Changes to a minibinder against a tRNA-binding domain

The target is the tRNA-binding domain of the phenylalanine--tRNA ligase beta subunit from Trichormus variabilis.

Target sequence: RTWANGVVVGRVLERQPHPNADKLSVCQVDVGATETLNIVCGAPNVRADIYVPVATVGAYLPNIDLKIKPAKLRGVPSQGMICSLKELGLPSEVDGIYIFPQENLPLGSDVR

Starting minibinder: DELLRRLSNELFYFIIENAPEPSEKDVRKVVEKISKEISLDVLENILYKVIKRAKKLAKRFGVDEKELERIKELLEKVIKEVKKEENQ

The two are predicted to dock like this:
Amino acid sequence: RTWANGVVVGRVLERQPHPNADKLSVCQVDVGATETLNIVCGAPNVRADIYVPVATVGAYLPNIDLKIKPAKLRGVPSQGMICSLKELGLPSEVDGIYIFPQENLPLGSDVR
Amino acid sequence: DELLRRLSNELFYFIIENAPEPSEKDVRKVVEKISKEISLDVLENILYKVIKRAKKLAKRFGVDEKELERIKELLEKVIKEVKKEENQ
Repeated sequence: RTWANGVVVGRVLERQPHPNADKLSVCQVDVGATETLNIVCGAPNVRADIYVPVATVGAYLPNIDLKIKPAKLRGVPSQGMICSLKELGLPSEVDGIYIFPQENLPLGSDVR
Repeated sequence: DELLRRLSNELFYFIIENAPEPSEKDVRKVVEKISKEISLDVLENILYKVIKRAKKLAKRFGVDEKELERIKELLEKVIKEVKKEENQ
């Protein structure tokens, strides 16, 4: 399986509850760019200070047939998607987003 | 093909951005916009596939299956209405 361009290592810097939706979090995510991304995430395991795979705007995720674009989720803008292994086409026993076990990973590097 | 993939993604994002309850006016706008590029029969097939994909991703976007089913039903209703208007 091939991943589309734009799935990169990111670090969740901040996580706050979504003002309008109990099951969503609003996250500030550093992908090595000048500005952080604001990403809305519904995963039960998202928290600050984790390294995660981030599909940025323009990425295509073939396993779920989804091209990532800016969206508003329950009124809050989202500039990408924090991915689970299943969404990336990999086997997973974890419910939720994938969290890299390593720290200090190079932000913005290709996730593979 | 690329056209159908683009329209499927457009419909998918309409659904998740307007959950839990899109207005009938907004649903009609999107149906009419997409119907300019493909037939309403093809749109119905796309809707089925998009809803199936949305159900797999529902928790990630904060949309539950009941909400998706209601939105699907509203889209189906509007598609039928537009079909009747085109056949007149």

All structures and shifts in binding described here come from computation, not experiment.

1. The first round tries E73R, on the binder's helix 4, where the glutamate has no lasting contact with the target. Predicted binding is about the same. The arginine finds no partner either, which probably explains why reversing the charge matters so little. The starting design stays.

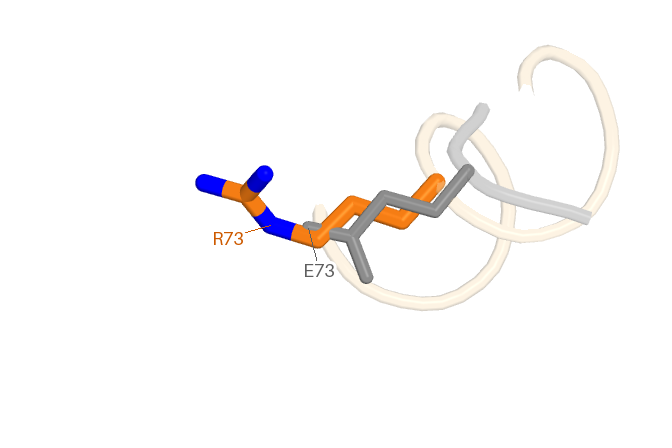
E73R has no target residue near enough to draw; close-ups show the old side chain in gray, the new one in orange and target residues in blue. Only one of the repeated predictions is pictured each time, with dashes for its possible hydrogen bonds; the text goes by what most predictions agree on, which may be fewer bonds.

2. I16M replaces a helix 1 isoleucine that rests against target L73. The variant is predicted to bind worse and is dropped. Methionine still meets L73 and adds a backbone hydrogen bond with target R74, but binder E17 loses its hold on target A71 and K72, and binder R5 its salt bridge to target D65. The longer side chain may nudge the helix out of place.

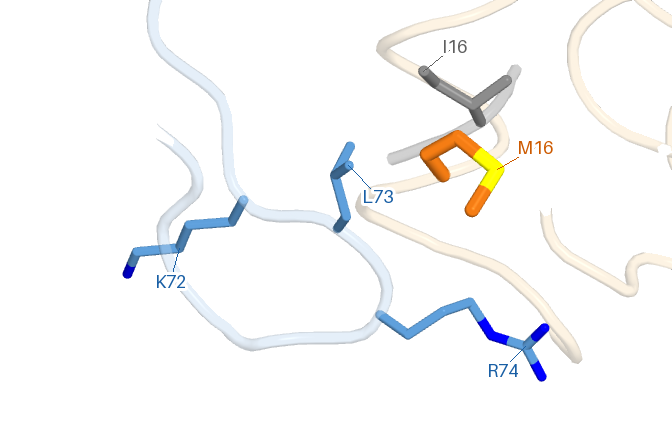
I16M with target K72, L73 and R74.

3. R60N/F61V alters helix 3. Binder R60 bonds backbone to backbone with target G42, touches A43 and pairs with E87, while binder F61 lies against target L73 and M81. Predicted affinity hardly moves, and neither change is kept. Asparagine hydrogen-bonds to target G42, I82 and E87; valine keeps L73, and binder L57 takes over the contact with M81. Gains and losses may cancel.

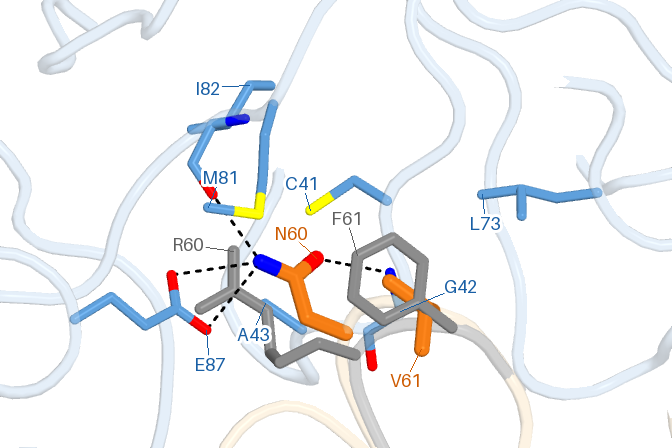
R60N/F61V with target G42, L73, M81, I82 and E87.

4. In R5E/K59E, the old arginine touches target Y60 and pairs with D65, and the old lysine only grazes target G42. Predicted binding is essentially unchanged, so the starting design remains. Binder E5 sits near the like charge of target D65, and binder E59 makes only faint contact. Neither positive charge seems essential at this stage.

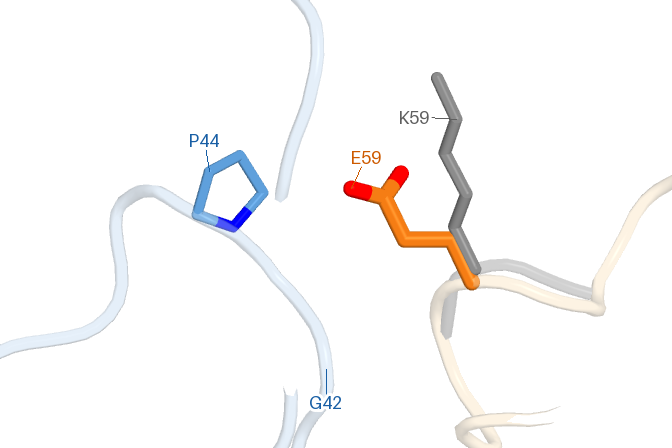
K59E beside target G42 and P44.

5. E17W/G62E replaces a helix 1 glutamate, which touches target A71 and hydrogen-bonds to the K72 backbone, and a loop glycine whose backbone bonds to target R74. Predicted binding is far weaker, and the pair is discarded. The binder cannot be placed reliably on the target, so there are no new contacts to interpret, and either change could be responsible.

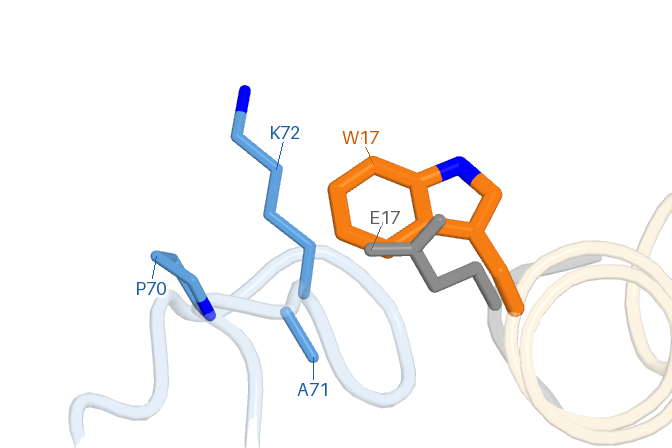
E17W with target P70, A71 and K72.

6. R60K exchanges the helix 3 arginine that meets target G42, A43 and E87. Predicted affinity rises, making this the best design so far. Lysine keeps the G42 backbone bond and the E87 salt bridge, and trades A43 for contact with target M81 and a hydrogen bond to the I82 backbone. Binder R53 also gains a bond to the backbone of target I64. A compact amino group probably fits this site better than arginine's broad tip.

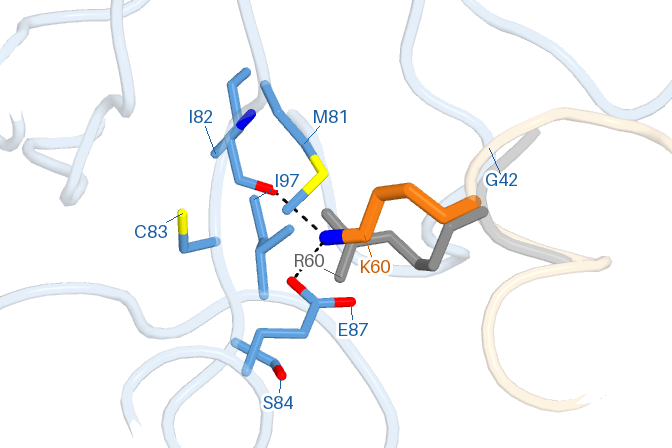
R60K among target G42, M81, I82 and E87.

7. Next comes Y13K/L57I. On helix 1, the tyrosine lies along target L66, K69 and A71 and bonds to the backbone of K67 and K69; on helix 3, the leucine leans on target I64 and E87. The result is a far poorer predicted binder and is set aside. Lysine loses L66 and the hydrogen bonds, and isoleucine only skims the target. Both losses plausibly contribute.

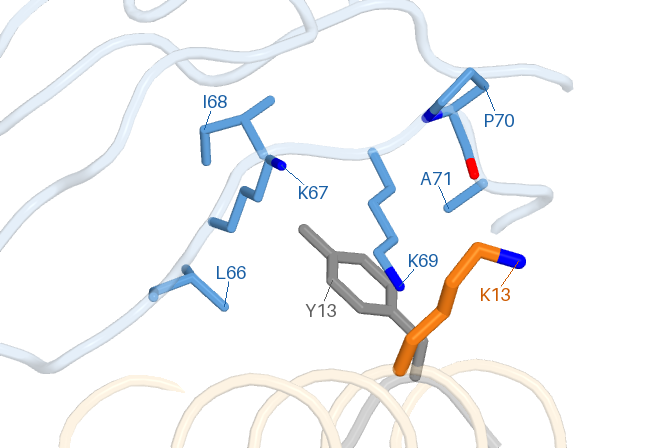
Y13K along the target stretch from L66 to A71.

8. F12Y/K59L changes a helix 1 phenylalanine resting on target L66 and a lysine that, in the best design so far, forms a salt bridge with target D95. Predicted affinity falls sharply, and neither change survives. Tyrosine still meets L66, but leucine cannot pair with D95, and binder N9 and F61 lose contact with target K67 and M81, respectively. The cost may lie in the added hydroxyl, the missing charge or both.

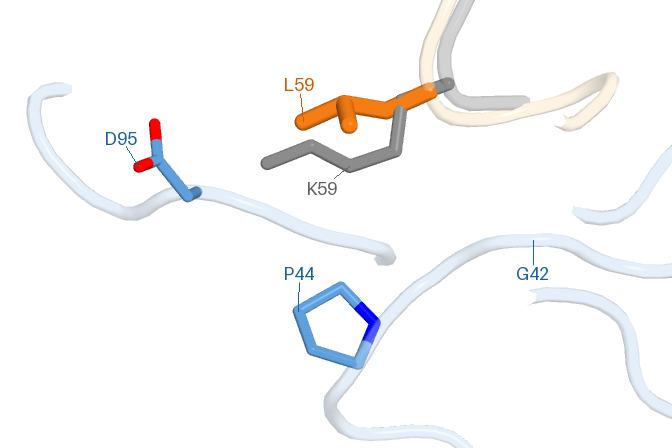
K59L with target G42, P44 and D95.

9. R5Q/Y13W acts on helix 1, where the arginine touches target Y60 and the tyrosine spans target L66, K67, K69 and A71. This design is predicted to bind better, and both changes join R60K. Tryptophan additionally reaches target I68, keeping the backbone bond to K67 but not to K69. Glutamine makes only light contact, and binder E17 gains a salt bridge with target K69. The larger ring's nonpolar coverage is a plausible cause, though the changes are not tested separately.

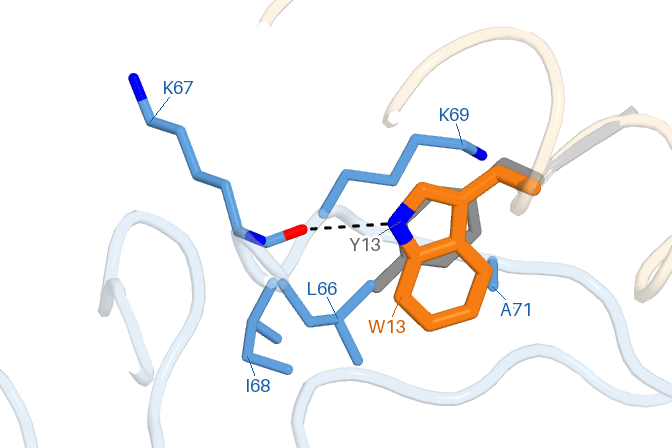
Y13W with target L66, K67, I68, K69 and A71.

10. E17Y/P20K replaces the glutamate that now engages target K69, A71 and K72, and a loop proline lying against target R74. Predicted binding is much weaker, so both stay as they were. No trustworthy arrangement of the complex emerges. Losing the glutamate's polar bonds or the proline's stiffness could matter, but contacts cannot settle this.

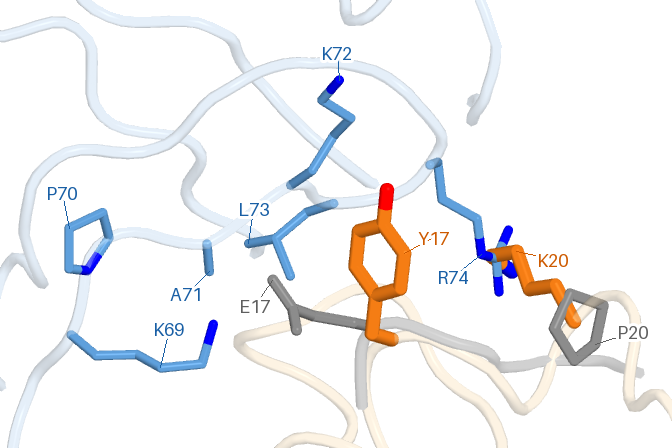
E17Y/P20K, laid onto the earlier design's pose, beside target K69 through R74.

11. G62F puts a ring on the loop glycine whose backbone bonds to target R74. The variant is predicted to bind far worse and is rejected. That bond persists, and phenylalanine even reaches target K23 and L24, although binder F61 loses target M81. The turn after helix 3 may need glycine's small size or backbone freedom, which would also fit round 5.

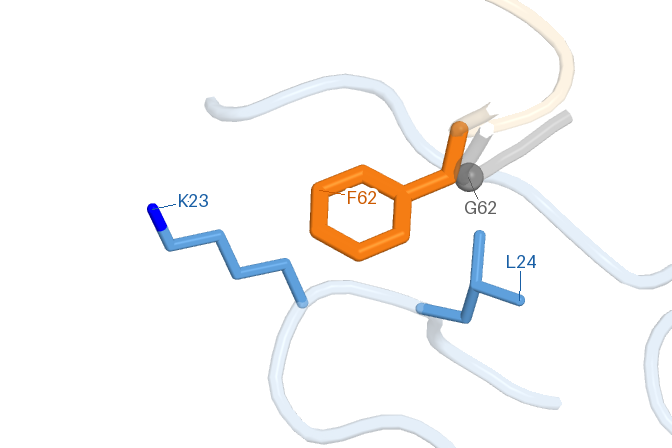
G62F beside target K23 and L24.

12. In Q5N/F12Y, the glutamine just brushes target Y60 and D65, and the phenylalanine sits on target L66. Predicted affinity falls steeply, and the pair is dropped. Asparagine has no stable contact, while tyrosine keeps L66, so the contacts explain little. F12Y also featured in round 8, which suggests that a hydroxyl is unwelcome at this nonpolar spot, though it is never tried alone.

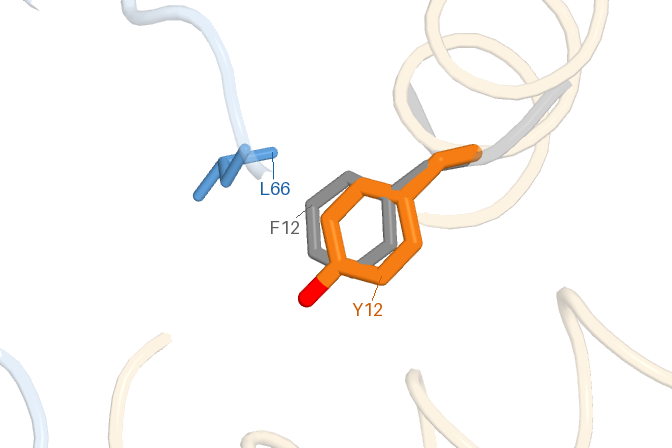
F12Y against target L66.

13. S8R/V63L changes a helix 1 serine with no regular target partner and a loop valine at the edge of target R74. Predicted binding is stronger, and both changes are carried forward. Arginine forms a salt bridge with target D65, while leucine still only grazes R74. Binder Q5 and K59 settle against target Y60 and P44, respectively, though binder F61 loses target M81 and binder E67 its bridge to R74. The new charge pair may help, but its share is not isolated.

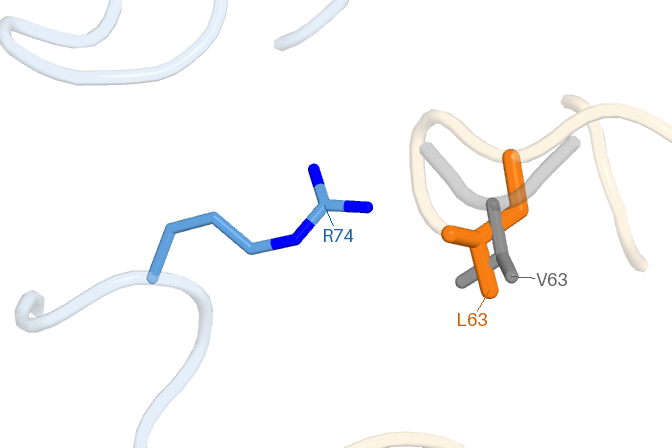
V63L near target R74.

14. R53I/F61L returns to helix 3. The arginine lies against target I64 and D65, bonding to the backbone of one and pairing with the charge of the other; the phenylalanine touches target L73. This is a poorer predicted binder and is not kept. Leucine preserves the L73 contact, but isoleucine scarcely reaches I64 or D65. Losing the arginine's length and charge is a likely factor, although F61L may contribute.

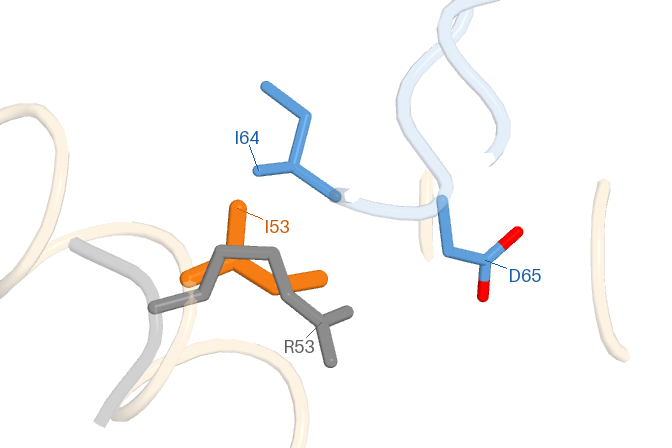
R53I with target I64 and D65.

15. N9W/E17F replaces a helix 1 asparagine that touches target K67 and bonds to its backbone, along with the glutamate at target K69, A71 and K72. Predicted binding weakens greatly, and the best design so far stands. Tryptophan meets target Y60, D65 and K67 but lacks the K67 backbone bond, and phenylalanine merely rests on K72. The added ring contacts apparently cannot replace the original polar bonds.

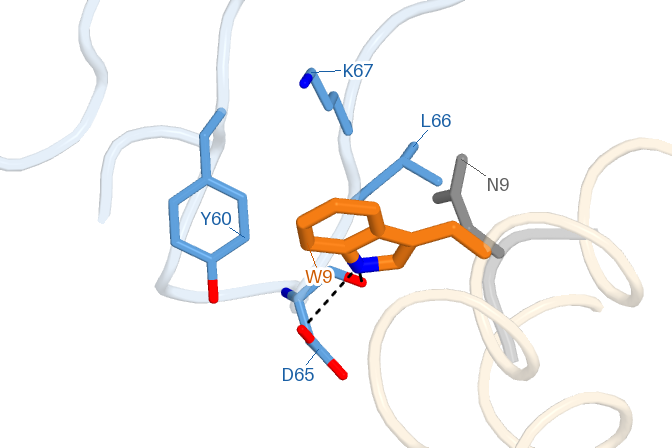
N9W with target Y60, D65, L66 and K67.

16. N9Q/K60R lengthens the asparagine at target K67 and restores arginine in place of the lysine at target G42, M81, I82 and E87. Predicted affinity falls, and neither change is adopted. Glutamine adds contacts with target D65 and L66, but arginine gives up M81 and I82 for target A43 and G96, and binder W13 loses target I68. This agrees with the preference for lysine in round 6, though glutamine may share the cost.

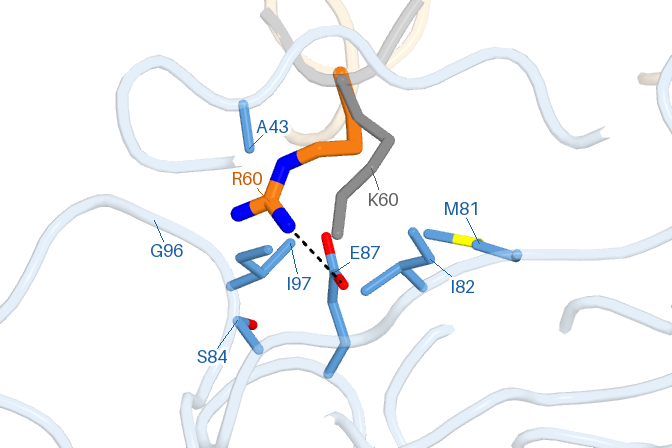
K60R with target A43, M81, I82, E87 and G96.

17. E17D/F61D shortens the glutamate at target K69, A71 and K72 and replaces the phenylalanine on target L73. The variant is predicted to bind much worse and is discarded. Binder D17 retains only the K72 backbone bond, and binder D61 hardly reaches target L24 or L73. The first is probably too short for the salt bridge, and the second puts a charge beside a nonpolar surface.

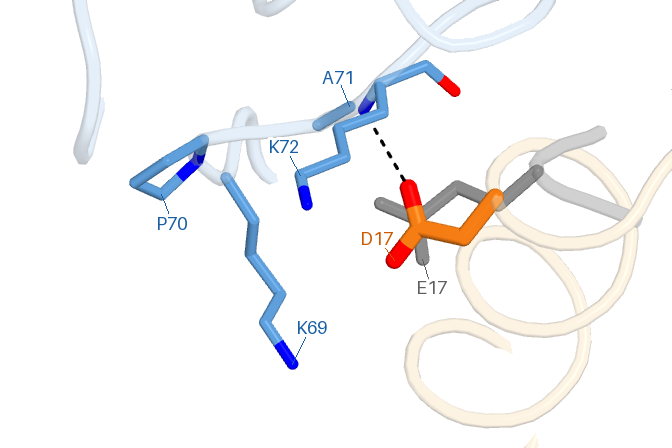
E17D with target K69, P70, A71 and K72.

The best design overall comes from round 13 and carries R5Q/S8R/Y13W/R60K/V63L. It is predicted to bind far better than the start, and its interface is modelled with confidence.

Final sequence: DELLQRLRNELFWFIIENAPEPSEKDVRKVVEKISKEISLDVLENILYKVIKRAKKLAKKFGLDEKELERIKELLEKVIKEVKKEENQ

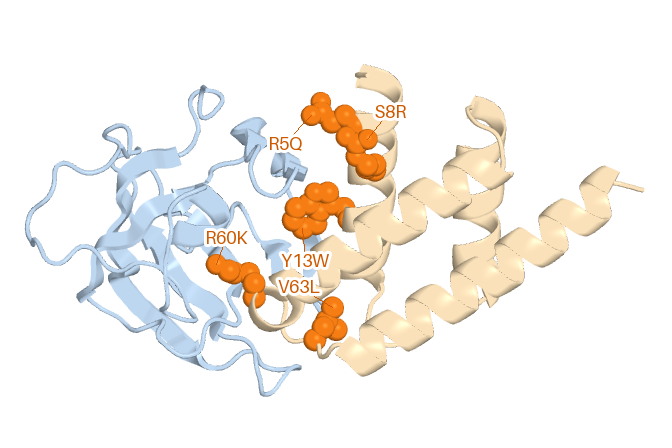
The final complex, with the target pale blue, the binder pale orange and side chains that differ from the start as orange spheres.

What does this target want from a binder? Along helix 1, the predictions favor aromatic rings against the target stretch from L66 to A71, with phenylalanine at binder position 12 and tryptophan at 13. Polar side chains flank them: binder R8 pairs with target D65, binder N9 bonds to the target K67 backbone, and binder E17 reaches both target K69 and the K72 backbone.

Along helix 3, they favor positive side chains facing the target's acids: binder R53 at target D65, binder K60 at target E87 and, less certainly, binder K59 at target D95. Of the gains, only lysine at 60 is demonstrated alone. Nonpolar binder residues at 57 and 61 cover target I64 and L73, and glycine suits the loop at binder position 62.

The predictions argue against bulk at binder position 62 and methionine at 16. On the less direct evidence of paired changes, they also disfavor tyrosine at 12, lysine at 13, a ring or a shorter acid at 17, isoleucine at 53 and aspartate at 61. Extra contacts tend not to improve predicted binding when they displace the hydrogen bonds and salt bridges already in place.